# An antibody Fv against a DUF1905 protein, swap by swap

A histidine on the target's first strand stood out in this site, contacted by loops from both antibody chains. The target was a DUF1905 domain-containing protein from Actinomycetes.

Target sequence: MPFHATLVRRPGPGGWVFAPVPGSHAPEVAGPFGRVPVTATVDGHTWATSVWRDREAGWLLPVPARVRRGKDDGDTVIAEVAVDPGRL

Starting Fv: VH: QVQLVQSGAEVKKPGASVKVSCKASGYTFTSYFIHWVRQAPGQGLEWMGRINPKYGTTKYAPRLQDRVTMTRDTSTSTVYMELSSLRSEDTAVYYCARLDVVEATVFDVWGQGTTVTVSS VL: DVVMTQSPLSLPVTLGQPASISCKSSQSLVVSGYNLFLNWFQQRPGQSPRRLIYKTSERDSGVPDRFSGSGSGTDFTLKISRVEAEDVGVYYCMQNLQSPWTFGQGTRLEIK

Modelled complex:
Amino acid sequence: MPFHATLVRRPGPGGWVFAPVPGSHAPEVAGPFGRVPVTATVDGHTWATSVWRDREAGWLLPVPARVRRGKDDGDTVIAEVAVDPGRL
Amino acid sequence: QVQLVQSGAEVKKPGASVKVSCKASGYTFTSYFIHWVRQAPGQGLEWMGRINPKYGTTKYAPRLQDRVTMTRDTSTSTVYMELSSLRSEDTAVYYCARLDVVEATVFDVWGQGTTVTVSS
Amino acid sequence: DVVMTQSPLSLPVTLGQPASISCKSSQSLVVSGYNLFLNWFQQRPGQSPRRLIYKTSERDSGVPDRFSGSGSGTDFTLKISRVEAEDVGVYYCMQNLQSPWTFGQGTRLEIK
Repeated sequence: MPFHATLVRRPGPGGWVFAPVPGSHAPEVAGPFGRVPVTATVDGHTWATSVWRDREAGWLLPVPARVRRGKDDGDTVIAEVAVDPGRL
Repeated sequence: QVQLVQSGAEVKKPGASVKVSCKASGYTFTSYFIHWVRQAPGQGLEWMGRINPKYGTTKYAPRLQDRVTMTRDTSTSTVYMELSSLRSEDTAVYYCARLDVVEATVFDVWGQGTTVTVSS
Repeated sequence: DVVMTQSPLSLPVTLGQPASISCKSSQSLVVSGYNLFLNWFQQRPGQSPRRLIYKTSERDSGVPDRFSGSGSGTDFTLKISRVEAEDVGVYYCMQNLQSPWTFGQGTRLEIK
């Protein structure tokens, strides 16, 4: 079940870029420290990672530079996340 | 009620600068990028760039990158677009429009527009 | 830059008849088989643009069901099944696949 996300660069060392995950596509329960392991796909690139529950911004998917292929803050991607129950 | 309310019309001479404001209300200001789009008289729409009001990060259209600056004031829920070194070709209506960060809802709300006239 | 080309640029239509507006992109807007980066806006005389269609075919809230969007790749269409007087205005397509985001030239719809 794919969704659109607007990439957001958050301040900090390295300048992490996240794709917000809408509640309808987010995990139903949070793991320890608000983290849930997932298999993510962004613009057709699939990898293992985690989504993180942020108190203000909701669920966030970190998107590495190699996956983004030049997309950055404010660009739109197509994303999918699937909870990886083997890594909970 | 969700609104974007822009500052009033401006008349400028070539070489001057103009700063247009866009005040947001009725929603969480920092959850939406603000984009600027302009429309010259009788012409189509031109995307100018965007700002993330939460962090102040920006992206500008390459054709305008040397002359446009976007800023925001989170305490007043207002973004600003400044265009410098004005030319007659910059005469246009300038619009702000929002982009939802989470749901990626594109330009569902627009400001009323600000007319900028550049004349000698 | 992705160039968006609309046709026709002027579209006179008889009330109650259908209208169709073409939008072509200079590059494919498909990503991973998903066709979701084309949007349509309506600008009535003297007003700001209003979103009609997003994600190629999704009607915005409050948009009548006589409006529909379709297409894939480089070819997209906005259809109005039965034109009403309130539909007068200029219609723009826009791609949001890559920056800079770009609009078509606009199609001016008028009643004959």

Every structure and effect on binding here came from computation, not experiment. The prefixes H: and L: mark heavy- and light-chain residues, numbered sequentially along each chain. Unprefixed residues, including that histidine, H4, are the target's. A script chose the swaps, and each mutant was built on and compared with the current lead.

## H:F33→Y, H:Y55→D and L:K55→N

H:F33 lay against T6, D73 and G74. H:Y55 covered V8, R10 and P11, hydrogen-bonding to R10, and L:K55 leaned on H4. The mutant came out far behind the starting design in the prediction. It could not be placed reliably on the target, so no contacts were available to explain the loss.

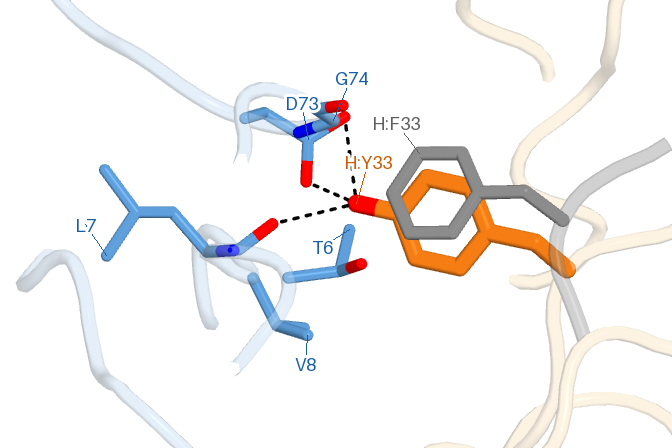
H:F33→Y beside T6, D73 and G74, with the old side chain gray, the new one orange and target residues blue. Dashes in these pictures mark polar contacts in a single prediction; the text goes by what most predictions agree on, which may be fewer bonds.

## L:S32→E and L:L36→I

L:S32 hydrogen-bonded to the G44 backbone, while L:L36 touched H4 and I78 and bonded to H4 through its own backbone. Together the swaps were predicted to weaken binding. Both bonds disappeared, the isoleucine reached only H4, and the heavy chain loosened around T6. Setting glutamate against D43 may also have brought charge repulsion.

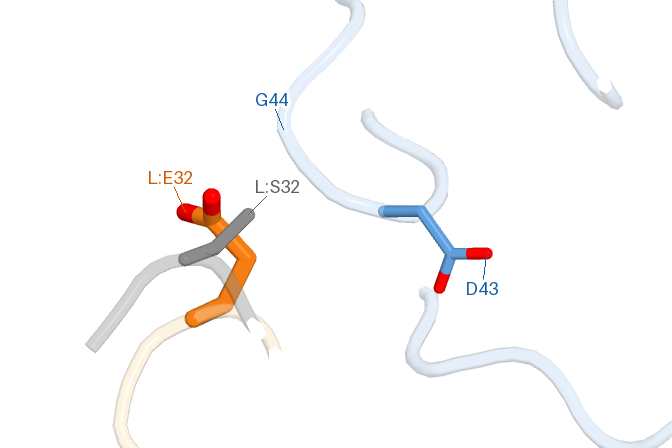
L:S32→E next to D43 and G44.

## H:V101→T and L:W101→T

H:V101 paired backbone to backbone with T6, and L:W101 grazed G74 and T76. This mutant fell behind in the prediction. Neither threonine made a firm contact, the T6 pairing went, and H:V102 left P20. Since that pairing needed no side-chain atoms, a shift in CDR-H3 seemed likely.

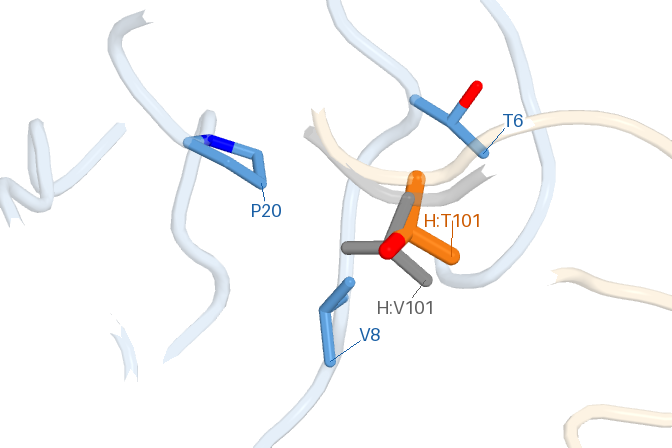
H:V101→T near T6, V8 and P20.

## L:Y34→W, L:K55→Y and L:S99→Y

L:Y34 rested on P2 and I78, L:K55 met H4, and L:S99 hydrogen-bonded to D75. Predicted binding weakened sharply. No trustworthy pose emerged; the added aromatic bulk may have crowded the interface.

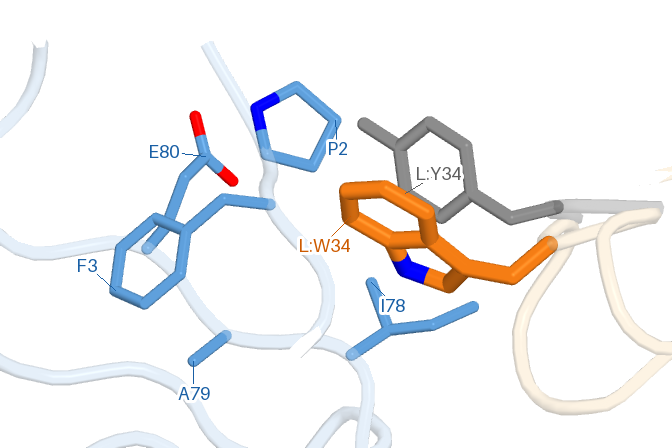
L:Y34→W, overlaid on the earlier design's pose, near P2, I78 and E80.

## H:T57→R and L:L97→I

H:T57 hydrogen-bonded to D73, while L:L97 only brushed K71 and T76. The mutant came out ahead in the prediction and became the current lead, carrying both swaps forward. The arginine lay along R9 and D73 and bonded to the R9 backbone, and H:N52 gained a hydrogen bond to D73. The isoleucine merely skimmed K71. The new contacts may have outweighed the arginine's closeness to positively charged R9, but neither swap was tested alone.

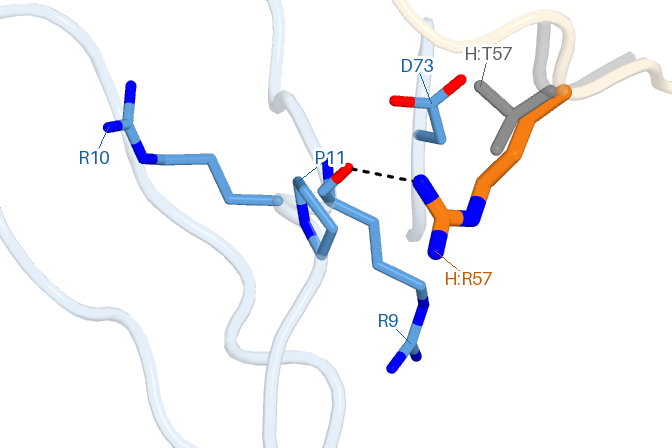
H:T57→R among R9, R10, P11 and D73.

## H:K54→Y, H:V102→I and L:N96→Q

H:K54 formed a salt bridge with E56, though it sat near the like charge of R10. H:V102 contacted P20, and L:N96 scarcely reached T76. These swaps were predicted to weaken binding greatly. The tyrosine hydrogen-bonded to E56 and the glutamine to T76, while the isoleucine kept P20 and H:V101 lost contact with V8. Giving up the salt bridge may have mattered, but the contacts hardly explained so large a drop.

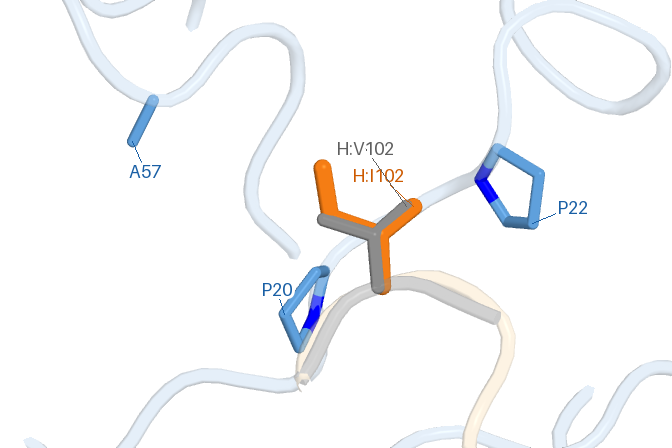
H:V102→I beside P20, P22 and A57.

## H:L99→Q and H:A104→Y

H:L99 sat against T6, and H:A104 against H4 and A5. The prediction put this mutant behind the current lead. The glutamine hydrogen-bonded to T6 and the G74 backbone, and the tyrosine met H4 and T76. However, H:V101 lost its T6 pairing and H:V102 lost P20, suggesting that the new contacts came at the expense of the loop's fit.

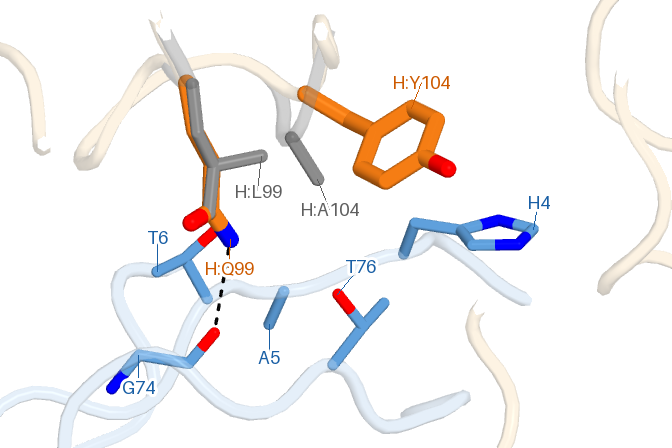
H:A104→Y and H:L99→Q with H4, A5, T6, G74 and T76.

## H:R57→T, L:S32→G and L:L36→D

H:R57 spanned R9 and D73, L:S32 by now only grazed D43 and G44, and L:L36 lay on H4 and I78. The combination was predicted to strengthen binding, and it became the current lead, with L:I97 retained. The aspartate kept the leucine's contacts and added a hydrogen bond to H4. The restored threonine bonded to D73 again as H:N52 let go, and the glycine stayed marginal. A carboxylate is a natural partner for a histidine ring NH, which offered a plausible reason, although no mutant isolated that swap.

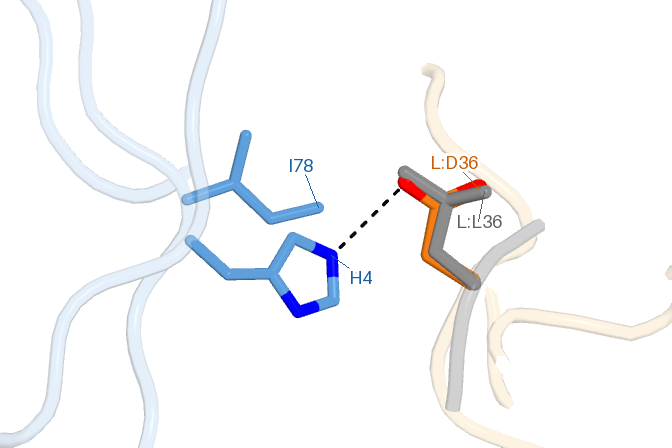
L:L36→D against H4 and I78.

## H:Y55→W, L:N96→S and L:S99→F

H:Y55 covered V8, R10 and P11, L:N96 brushed T76, and L:S99 bonded to D75. In the prediction the mutant trailed badly. Its placement was too uncertain to read contacts from, though phenylalanine has no hydroxyl to offer D75.

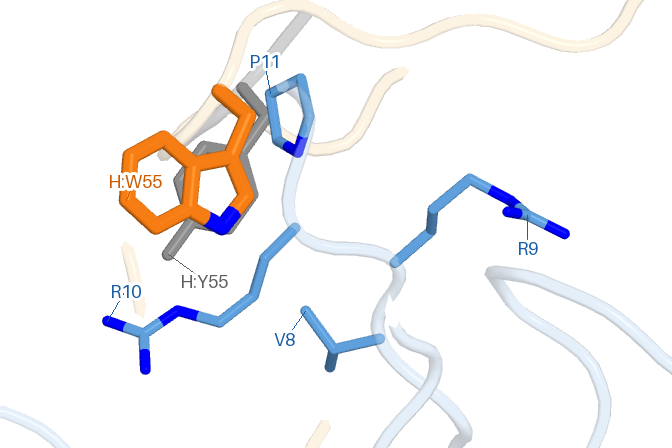
H:Y55→W near V8, R9, R10 and P11.

## L:D36→Y and L:N96→L

L:D36 bonded to H4 and touched I78, while L:N96 lay at the fringe of T76. A large weakening of binding was predicted. The tyrosine spread over P2, H4 and I78 without the hydrogen bond, and the leucine settled on T76. L:Y34 gained a bond to E80, but L:F37 traded H4 for V77 and H:V102 left P20. The extra packing apparently could not replace the earlier arrangement around the histidine.

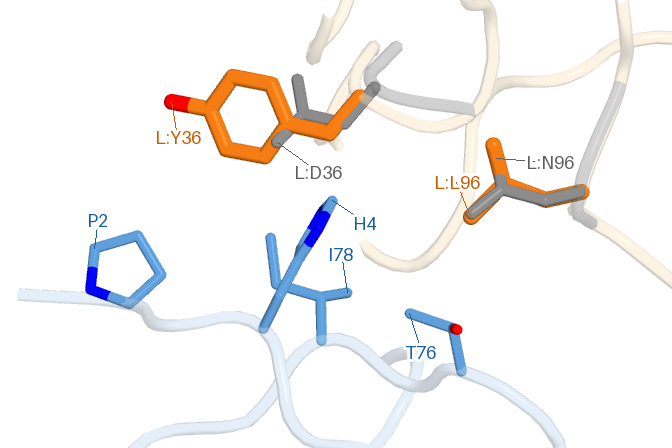
L:D36→Y and L:N96→L with P2, H4, T76 and I78.

## L:F37→L and L:W101→K

L:F37 bridged H4, T76 and I78, and L:W101 skirted G74, D75 and T76. This pair came out far behind in the prediction. The leucine reached only I78, the lysine found no steady partner, and the H:R50 salt bridge moved from D75 to D73. The phenyl ring probably filled space that leucine could not, while the tryptophan may have supported neighboring loops.

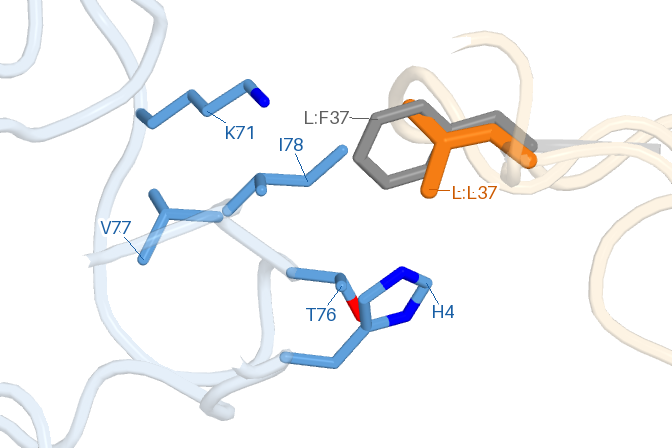
L:F37→L facing H4, T76, V77 and I78.

## H:L99→Q, H:V101→R and L:D36→L

H:L99 and the H:V101 backbone held T6, while L:D36 engaged H4 and I78. Binding was predicted to weaken substantially. The glutamine again bonded to T6 and G74, but the arginine lacked the backbone pairing, and H:V102 left P20 and P22. The leucine touched H4 without a hydrogen bond, and L:F37 lost H4. The cost was plausibly shared between the chains.

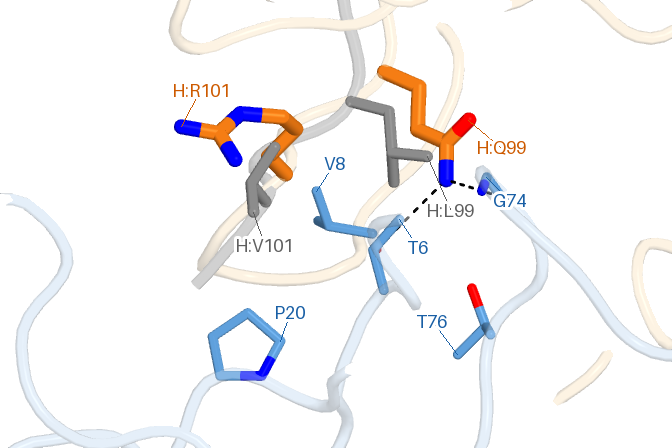
H:V101→R and H:L99→Q around T6, V8, P20 and G74.

## H:R50→Y, H:Y55→E and L:S99→N

H:R50 bonded to the D73 backbone, lay over G74 and formed a salt bridge with D75. H:Y55 covered V8, R10 and P11, and L:S99 bonded to D75. The prediction left this mutant far behind, with no dependable pose. Removing a positive charge from beside the target's aspartates was one possible cause.

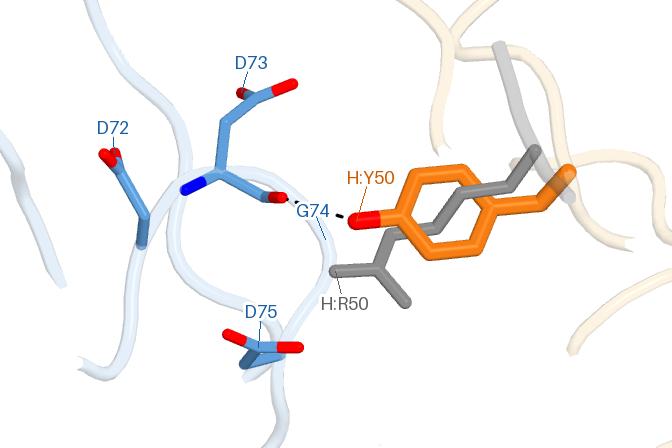
H:R50→Y beside D72, D73, G74 and D75.

## H:D100→H, H:V102→F and L:D36→S

The H:D100 backbone bonded to T6, H:V102 rested on P20 and P22, and L:D36 met H4 and I78. The swaps were predicted to weaken binding markedly. The new histidine kept the T6 bond and the serine bonded to H4, but the serine missed I78 and the phenylalanine missed P22. Hydrogen bonds alone seemed insufficient; lost packing or lost negative charge may have counted.

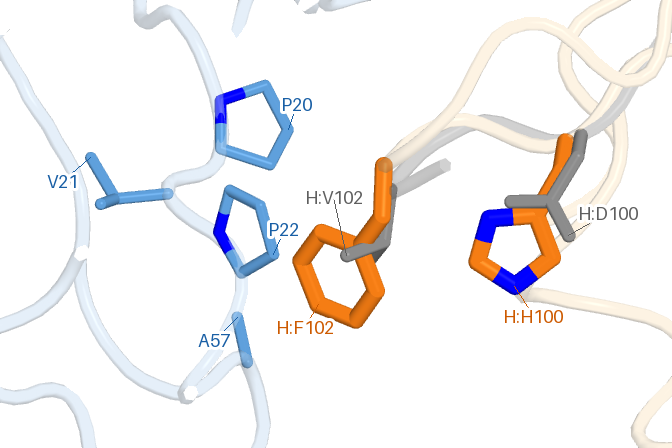
H:V102→F and H:D100→H with P20, V21, P22 and A57.

## H:D100→F and L:G32→Q

H:D100 made its backbone bond to T6, and L:G32 hovered at the edge of D43 and G44. This mutant landed far behind in the prediction. The glutamine contacted both residues and bonded to the G44 backbone, but the phenylalanine had no stable target contact. H:L99 and H:V101 lost their hold on T6, and H:V102 moved from P20 to H4 and T76. The aspartate may have helped to shape CDR-H3.

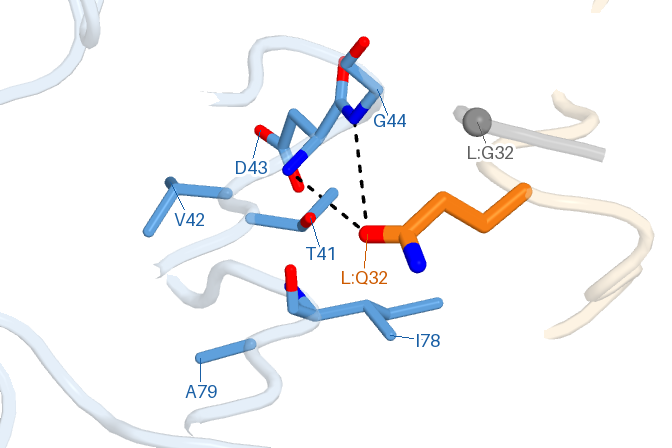
L:G32→Q near D43, G44 and I78.

## The final design and what the target wants

The best design overall was the mutant made by H:R57→T, L:S32→G and L:L36→D. It differed from the start by L:S32→G, L:L36→D and L:L97→I, and came out far ahead of it in the prediction, with a confidently modelled interface.

Final Fv: VH: QVQLVQSGAEVKKPGASVKVSCKASGYTFTSYFIHWVRQAPGQGLEWMGRINPKYGTTKYAPRLQDRVTMTRDTSTSTVYMELSSLRSEDTAVYYCARLDVVEATVFDVWGQGTTVTVSS VL: DVVMTQSPLSLPVTLGQPASISCKSSQSLVVGGYNDFLNWFQQRPGQSPRRLIYKTSERDSGVPDRFSGSGSGTDFTLKISRVEAEDVGVYYCMQNIQSPWTFGQGTRLEIK

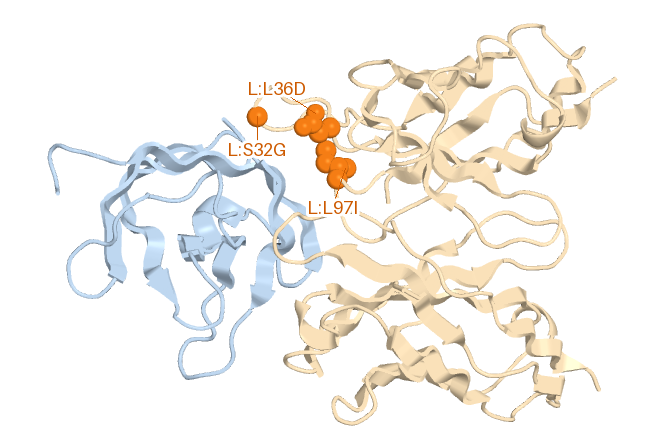
The whole final complex, with the target pale blue, the binder pale orange and side chains that differ from the start as orange spheres.

Because swaps always came in groups, preferences at single positions remained inferences. Around H4, T76 and I78, the predictions favored aspartate at L:36, which both bonded and packed, beside the aromatic ring of L:F37. Along T6 they favored the original CDR-H3: aliphatic H:L99, backbone bonds from H:D100 and H:V101, compact H:V102 on P20 and P22, and small H:A104. At the acidic D73–D75 stretch they favored keeping positively charged H:R50, the small hydroxyl of L:S99 and the ring of H:F33, with aromatic H:Y55 nearby over V8, R10 and P11.

The predictions went against mutants that added aromatic bulk, disturbed the T6 backbone pairing or pulled H:V102 off P20, even when new hydrogen bonds formed elsewhere. Changes at H:Y55 or L:S99 also looked best avoided, since no mutant carrying one could be placed with confidence.